The starting design is an antibody Fv directed at a bacterial DUF302 domain-containing protein, and it has no settled position on that target: the prediction cannot place it with confidence. All structures and outcomes described here are computed rather than measured, and real binding may differ.

Target sequence: MYYIVETSKSFEQASADLDAAVKRHNFGVLYVHDLGETLRGKGISFDEQCKVFEVCNPGQAAKVMSVDMRLNMALPCRISVFTEKGKTKIGLIKPEQMLAALSKDAALVQIAKEVEEKTIQMVDEAK

Starting design: VH: EVQLVESGAEVKKPGSSVKVSCKASGDTSRYYIDSWVRQAPGQGLEWMGGILPAFDFENYAQKFQGRVTITADESTSTAYMELSSLRSEDTAVYYCARSNFKETQLFNLNLPLDVWGQGTTVTVSS VL: QSALTQPASVSGSLGQSVTISCTGSSSDIGRYSYVSWYQQHPGKAPNLMIYDTKRASGVSNRFSGSKSGNTASLTISGLQAEDEADYYCSSATISLTIVFGGGTKLTVL

Predicted starting complex, target first:
């Protein structure tokens, strides 16, 4: 279900390298949620760093939603950079299994496989 | 401040191909759609297709599927439209047009054609 | 079905108002579609006038757009001679395709 890798890079460097990898694979970054800073900014004790990247290819997204508009709720893909036990990690929840629970359409299954392959490559390049 | 300049008029024979260029100048971002729209004499506007170079994505109107190829060269800020197997009814003015957007709008690309080229007249005659 | 339907022509006198309609299917002009309006003078490229209900930069407030059900409307108040032109509506679908209406010739009397 999860795909998670560990990196020797700092949190900051891994985050920058992930952003670049997303763009190299013809995806865009819709938004970055800095969950760690958000929690600390609200006065909550939170020792880890955590960013969630919302990534999307609009052509693939348009194709998915043209088949079944309800699938918008599974978009965009999310890739996280976070710290845990002194290590920087990069990971995602695999899109193919998540989309398969929503639709059996063969074209959508193929799109989910391609998205999963590209997002795993983004993570591996940022590692 | 973006400006689009198209290539010059062309006269073609039936069965041949034409490739029209569209060069962008001005402050351009990575996030845009280049569309191609044609207008036969005395007729309305007809969308042919478009390209999103940053996302390696192009789409075509069904009528032109298989005959039209839209490409872009980001290093020269130039888009191209090639229409093959030309017929006399392909005689028209061919416009390029651009829609700009922000990365945050990736799920809302129902966009107008903000900037238009001057048009390229293509005449197909035997 | 995928085409947008406009009247072929409309006319109005100087200073009056006219409305140009644009009707399509729910997939072309539904609740979630944005309709654009373009003005084209003879021999010139089209110019964007309206995106949904917003005027493009530099467009007079005499131009307004609205949408109800599967019909969008362009209203031009205070007609001037330079408003005589062809007007096109368009919509972008969720599949990132664009559909144009057939166009409306506006004559200012």
């Amino acid at each position: 279900m999860y795909y998670i890798v560990e990196t020797s890079k700092s949190f900051e460097q891994a985050s920058a390298d992930l952003d670049a990898a997303v763009k190299r694979h013809n995806f865009g970054v819709l938004y970055v949620h800095d969950l760690g800073e958000t929690l600390r900014g609200k006065g909550i004790s939170f020792d880890e760093q955590c960013k969630v990247f919302e990534v999307c290819n609009p052509g693939q997204a348009a194709k998915v939603m043209s088949v079944d508009m309800r699938l918008n709720m599974a978009l965009p893909c999310r890739i996280s950079v976070f710290t845990e036990k002194g290590k920087t990690k990069i990971g995602l929840i695999k899109p193919e299994q998540m989309l398969a629970a929503l639709s059996k359409d063969a074209a959508l299954v193929q799109i989910a496989k391609e998205v999963e392959e590209k997002t795993i490559q983004m993570v591996d390049e940022a590692k | 401040e973006v400006q689009l300049v198209e290539s010059g008029a062309e006269v073609k024979k039936p069965g041949s191909s034409v490739k029209v260029s569209c060069k962008a100048s001005g402050d351009t971002s990575r996030y845009y759609i280049d569309s191609w729209v044609r207008q036969a004499p005395g007729q309305g506007l007809e969308w042919m297709g478009g390209i999103l170079p940053a996302f390696d994505f192009e789409n075509y109107a069904q009528k032109f599927q298989g005959r039209v190829t839209i490409t872009a060269d980001e290093s020269t800020s130039t888009a191209y439209m090639e229409l093959s197997s030309l017929r006399s009814e392909d005689t028209a003015v061919y416009y390029c047009a651009r829609s700009n957007f922000k990365e945050t709008q990736l799920f809302n690309l129902n966009l107008p054609l903000d900037v238009w080229g001057q048009g390229t007249t293509v005449t197909v005659s035997s | 079905q995928s085409a947008l339907t406009q009247p072929a022509s409309v006319s109005g006198s100087l200073g009056q108002s006219v409305t140009i309609s644009c009707t399509g299917s729910s997939s072309d002009i539904g609740r979630y579609s944005y309709v654009s309006w373009y003005q084209q003078h003879p021999g010139k490229a089209p110019n964007l006038m309206i995106y949904d209900t917003k005027r493009a930069s530099g467009v007079s407030n005499r131009f307004s757009g609205s949408k109800s059900g599967n019909t969008a409307s362009l209203t031009i108040s205070g007609l001037q001679a330079e408003d005589e032109a062809d007007y096109y509506c368009s919509s972008a679908t969720i599949s990132l395709t664009i559909v144009f209406g057939g166009g409306t010739k506006l004559t200012v009397l």

Residues are numbered sequentially along each chain, not by an antibody scheme, and binder residues are marked VH or VL. Each step compares one mutation with the working design, the best variant up to that point.

Step 1. Would VH F55H, in CDR-H2, make the binder better?

Result: Probably not; it looks worse. Histidine keeps a flat ring but is smaller and more polar than phenylalanine. Neither version is placed reliably, so no particular contact can be blamed. VH Phe55 stays.

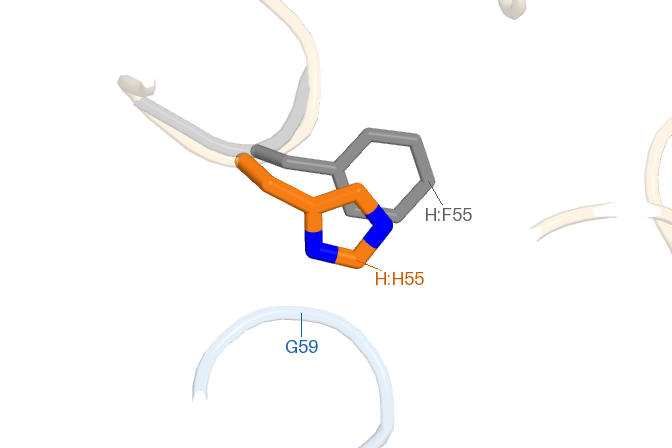
VH F55H near target Gly59, with the old binder overlaid on the new pose, the old side chain in gray, the new one in orange and the target in blue. Here and below, any dashes link polar atoms that lie close in one sampled model; some don't hold up in repeat predictions, and the text doesn't count them.

Step 2. Does the VH E103R variant, altered in CDR-H3, represent an improvement in binding to the target?

Result: No, a predicted regression. The mutation replaces a negative side chain with a longer, positive one. With the complex uncertain both before and after, the contacts offer no explanation, and VH Glu103 is retained.

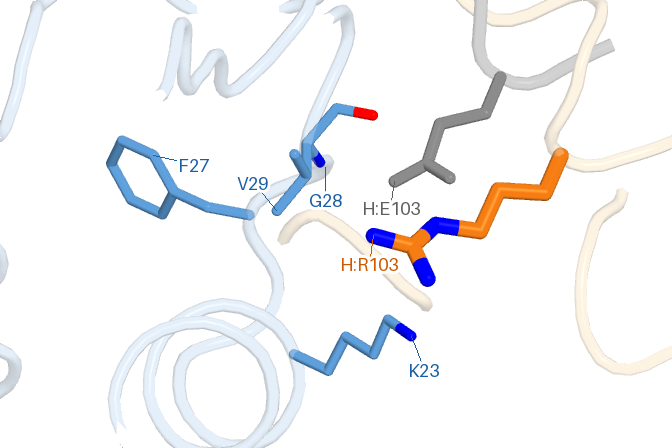
VH E103R with target Lys23, Phe27, Gly28 and Val29.

Step 3. Does VH R30S, in CDR-H1, leave binding intact?

Result: No, it is predicted to impair binding. Serine gives up arginine's reach, its charge and much of its capacity to donate hydrogen bonds. There is still no trustworthy pose to show which matters. VH Arg30 stays.

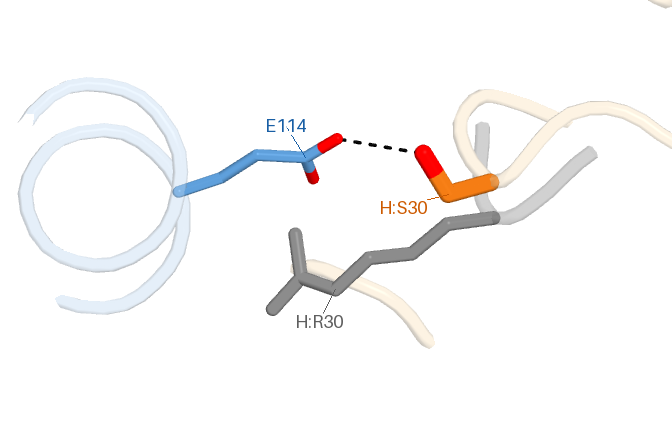
VH R30S and target Glu114, with the old binder overlaid on the new pose.

Step 4. Would VH F107L, in CDR-H3, make the binder better?

Result: Probably, yes, and by a wide margin. The Fv now takes up a defined position, with VH Leu107 against target Leu30 and Cys56, both in strands, and Leu75 and Pro76 in a loop. Either side chain is hydrophobic enough for this nonpolar patch, so the likely difference is shape: a branched, more flexible leucine may settle in more easily than a rigid ring. The mutation joins the working design.

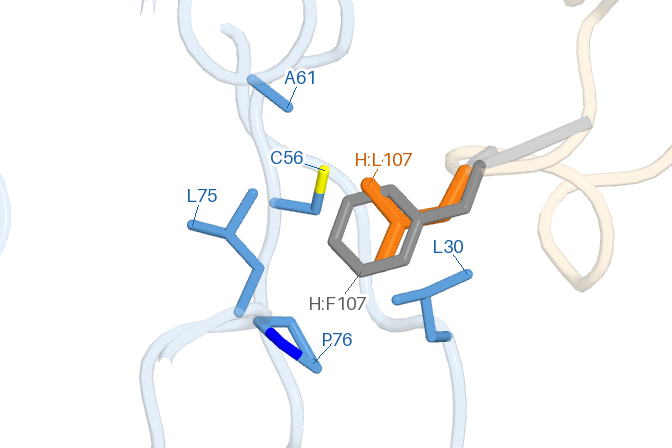
VH F107L among target Leu30, Cys56, Ala61, Leu75 and Pro76.

Step 5. Does VL L96I, in CDR-L3, represent an improvement in binding?

Result: No, the prediction is a regression. VL Leu96 rests against Ala62 on a target helix, whereas isoleucine makes no consistent contact. Moving the branch point toward the backbone may leave the side chain short of the target, at least as this working design sits. Leucine is kept.

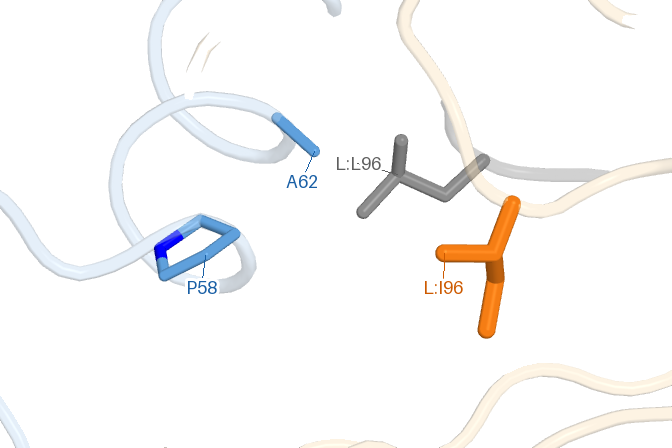
VL L96I beside target Pro58 and Ala62.

Step 6. Does VL I94L, also in CDR-L3, leave binding intact?

Result: No, it severely impairs predicted binding. VL Ile94 lies against target Met65 and Met69, one helical turn apart, and with leucine the Fv can no longer be placed reliably. The two isomers are similar in size and hydrophobicity, which suggests that this methionine surface is sensitive to shape. VL Ile94 stays.

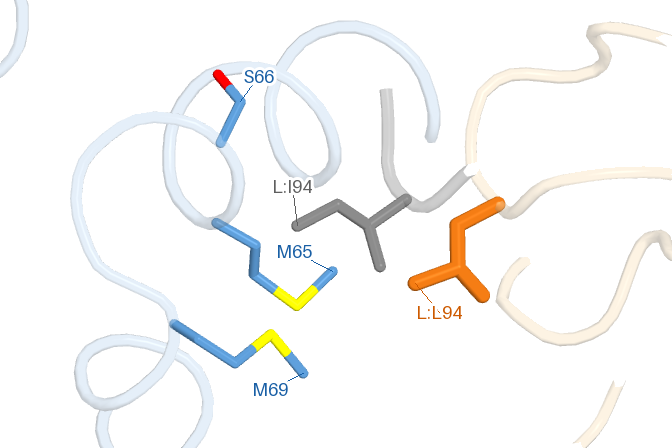
VL I94L with target Met65, Ser66 and Met69.

Step 7. Would VH I33M, in CDR-H1, make the binder better?

Result: Probably, yes. Neither residue touches the target consistently, so direct contact does not explain the gain. Elsewhere, VL Leu96 picks up target Pro58 while VH Leu106 loses target Leu30. The unbranched methionine may let the neighboring loops settle a little differently. It is carried forward alongside VH F107L.

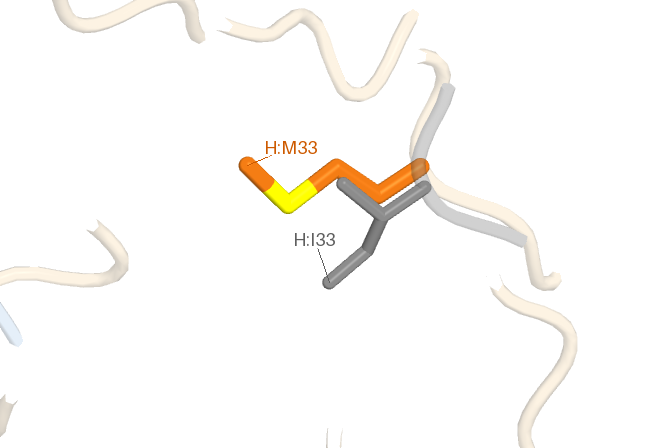
VH I33M, with no target residue near enough to be drawn.

Step 8. Does the VH L106I variant, altered in CDR-H3, represent an improvement in binding?

Result: No; modelled binding is neither better nor worse. VH Leu106 covers target Gly28, Cys56 and Pro58. Isoleucine keeps these and adds target Leu30, with no evident benefit. This surface seems to accept either branching pattern, and the working design keeps leucine.

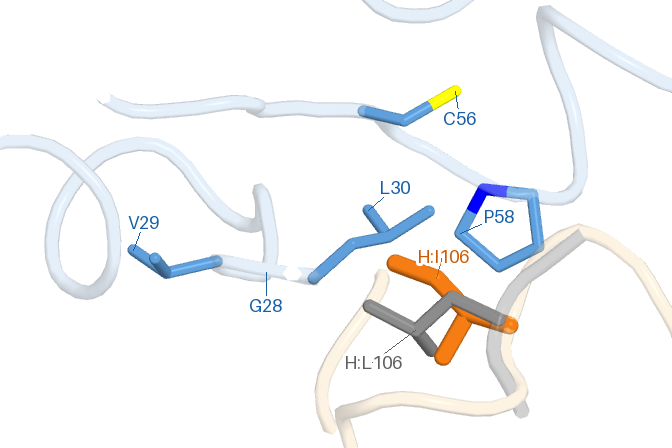
VH L106I with target Gly28, Val29, Leu30, Cys56 and Pro58.

Step 9. Does VH D56Y, in CDR-H2, leave binding intact?

Result: No, it is expected to impair binding greatly. VH Asp56 sits against Asn26 in a target loop, and the tyrosine variant has no dependable pose. A short, polar side chain plausibly suits the neighboring amide, though this step cannot separate the cost of added bulk from that of lost charge. Aspartate stays.

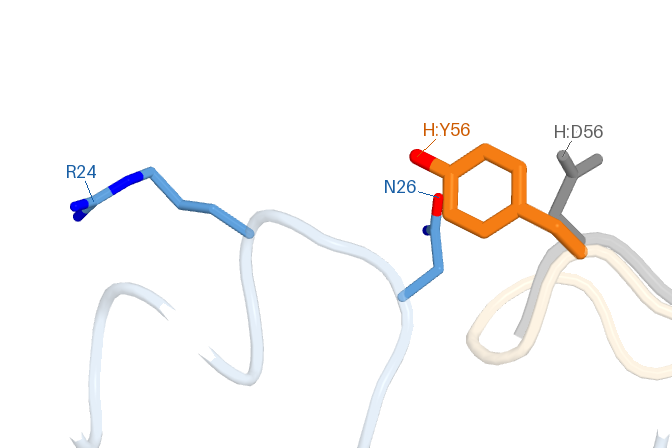
VH D56Y near target Arg24 and Asn26, with the variant overlaid on the earlier pose.

Step 10. Would VH Q105S, in CDR-H3, make the binder better?

Result: Probably not; it looks far worse. VH Gln105 only grazes target Leu30, yet with serine the placement of the whole Fv becomes uncertain. So faint a contact does not account for the loss. Glutamine may instead help shape the loop that presents VH Leu106 and Leu107, and it is retained.

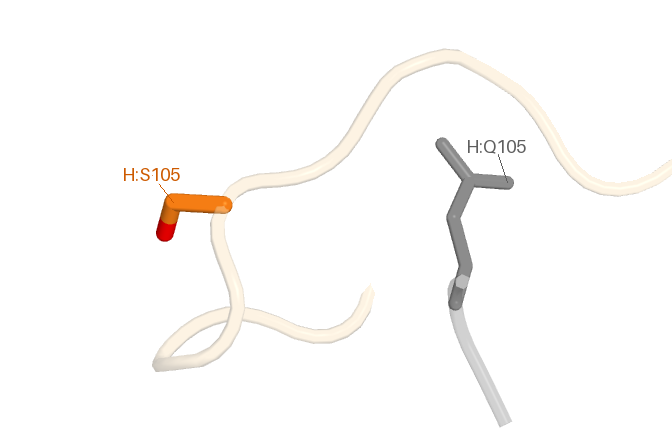
VH Q105S overlaid on the earlier pose, with no target residue near enough to be drawn.

Step 11. Does VH L109W, further along CDR-H3, represent an improvement in binding?

Result: No, a computed regression. VH Leu109 just brushes target Pro58, while the much larger tryptophan reaches Ala62 and Met65 on the target helix. At the same time, VH Leu106 loses target Pro58 and VH Leu107 loses target Pro76. The indole ring appears to gain its contacts by shifting CDR-H3 away from more valuable ones. Leucine stays.

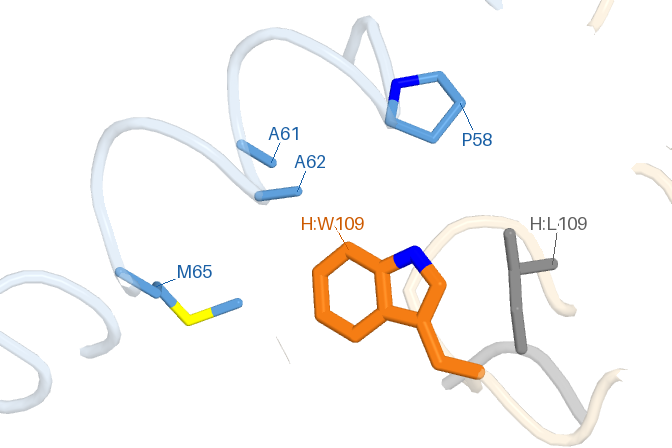
VH L109W with target Pro58, Ala61, Ala62 and Met65.

Step 12. Does VH L52M, in CDR-H2, leave binding intact?

Result: Yes, and it is predicted to improve it. VH Leu52 scarcely reaches target Pro58, whereas methionine packs against it. A longer, flexible, nonpolar chain probably closes the gap to the proline ring without crowding its neighbors. The mutation enters the working design.

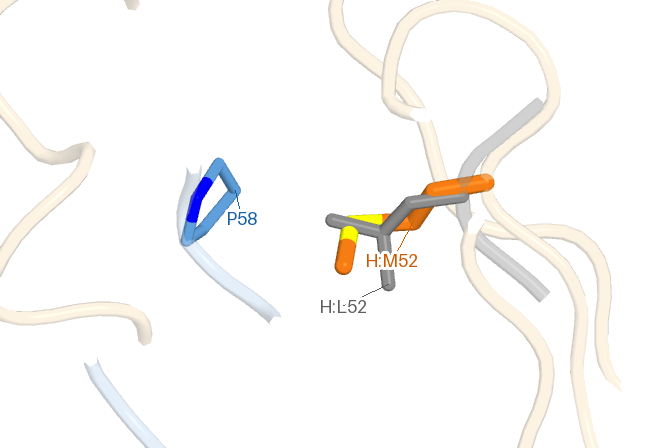
VH L52M beside target Pro58.

Step 13. Would VH A54N, in CDR-H2, make the binder better?

Result: Probably not; it looks unchanged. Alanine and asparagine both hydrogen-bond to target Asn26 through their own backbone. That bond needs no particular side chain, which may be why the added amide makes little difference. VH Ala54 remains.

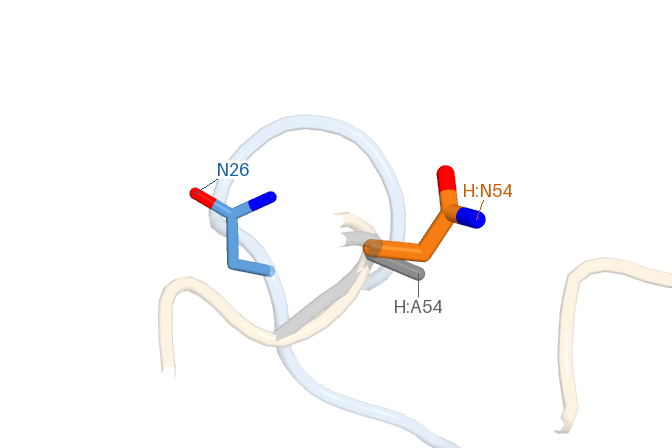
VH A54N beside target Asn26.

Step 14. Does VL L96I represent an improvement in binding now that the working design carries VH Met33 and Met52?

Result: No; predicted binding is about the same. This time leucine and isoleucine both lie against target Pro58 and Ala62. In step 5 the same mutation lost its contact and fared worse, so its cost seems to depend on how the rest of the Fv positions CDR-L3. VL Leu96 stays.

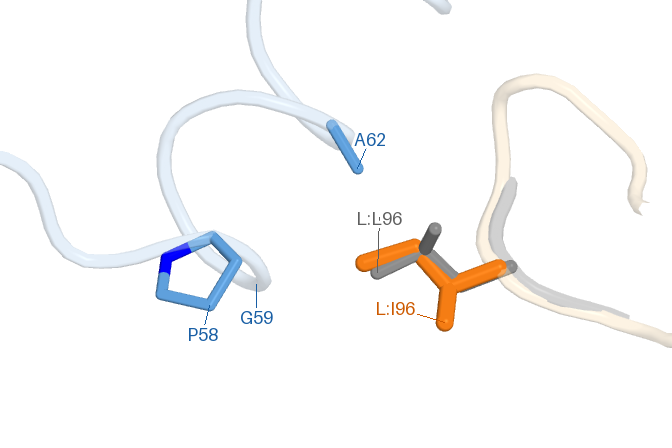
VL L96I with target Pro58, Gly59 and Ala62.

Step 15. Does VH F55N, in CDR-H2, leave binding intact?

Result: No, it sharply impairs modelled binding. VH Phe55 nestles against target Phe27 and Pro58, and its backbone hydrogen-bonds to target Asn57. With asparagine, no reliable pose remains. Aromatic rings pack well against both phenylalanine and proline, and the setback with histidine in step 1 also fits a need for a large nonpolar surface here. Phenylalanine is kept.

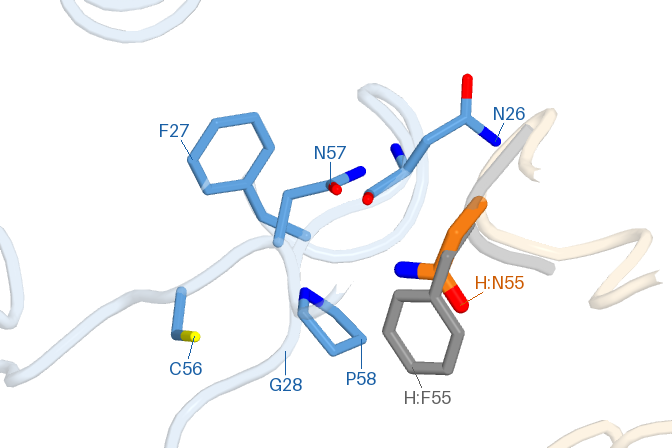
VH F55N overlaid on the earlier pose, near target Asn26, Phe27, Asn57 and Pro58.

Step 16. Would VH L107F, returning phenylalanine to this CDR-H3 position, make the binder better?

Result: Probably not; it looks worse. The ring keeps leucine's contacts with target Leu30, Cys56, Leu75 and Pro76 and adds Ala61, while VH Glu103 gains target Gly28. Phenylalanine can therefore be accommodated in this background, and the contacts alone do not explain the decline. As in step 4, leucine may simply fit with less strain. It stays.

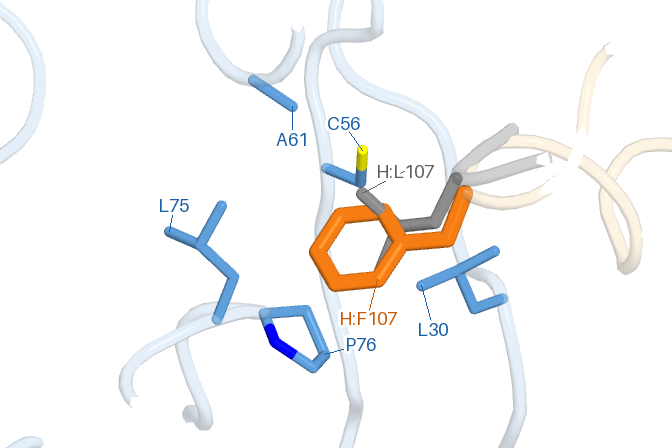
VH L107F among target Leu30, Cys56, Ala61, Leu75 and Pro76.

The best design of the series is the one from step 12, carrying VH I33M, L52M and F107L with VL unchanged. It ranks far above the starting design, and its interface is predicted with moderate confidence.

Final design: VH: EVQLVESGAEVKKPGSSVKVSCKASGDTSRYYMDSWVRQAPGQGLEWMGGIMPAFDFENYAQKFQGRVTITADESTSTAYMELSSLRSEDTAVYYCARSNFKETQLLNLNLPLDVWGQGTTVTVSS VL: QSALTQPASVSGSLGQSVTISCTGSSSDIGRYSYVSWYQQHPGKAPNLMIYDTKRASGVSNRFSGSKSGNTASLTISGLQAEDEADYYCSSATISLTIVFGGGTKLTVL

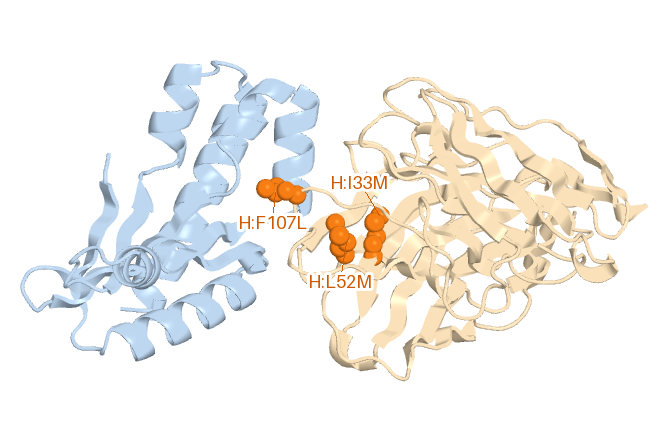
The whole final complex, with the target in pale blue, the binder in pale orange and the side chains that differ from the start as orange spheres.

Against this target, the predictions favor well-fitted nonpolar side chains over a largely hydrophobic surface. CDR-H3 covers the patch around target Leu30, Cys56, Leu75 and Pro76, with leucine preferred to phenylalanine at VH 107 and either leucine or isoleucine at VH 106. Target Pro58 is surrounded by VH Leu106, VL Leu96, a long, flexible methionine at VH 52 and a nonpolar ring at VH 55, while VH Phe57 lies on target Gly59. Further along the helix, target Met65 and Met69 favor isoleucine at VL 94, and leucine is the safer choice at VL 96.

The modelled polar contacts gather on the target stretch from Lys23 to Val29. VH Arg30 hydrogen-bonds to the backbone of target Lys23 and Phe27, VH Glu103 to that of target Val29, and the backbone of VH Ala54 to target Asn26, with VH Asp56 alongside. The predictions favor keeping those charged side chains, as well as VH Met33 and Gln105, which seem to act indirectly. They argue against polar replacements at VH 55, bulky aromatics at VH 56 or 109, charge reversal at VH 103 and shortening to serine at VH 30 or 105, and they do not reward a side chain merely for touching more of the target.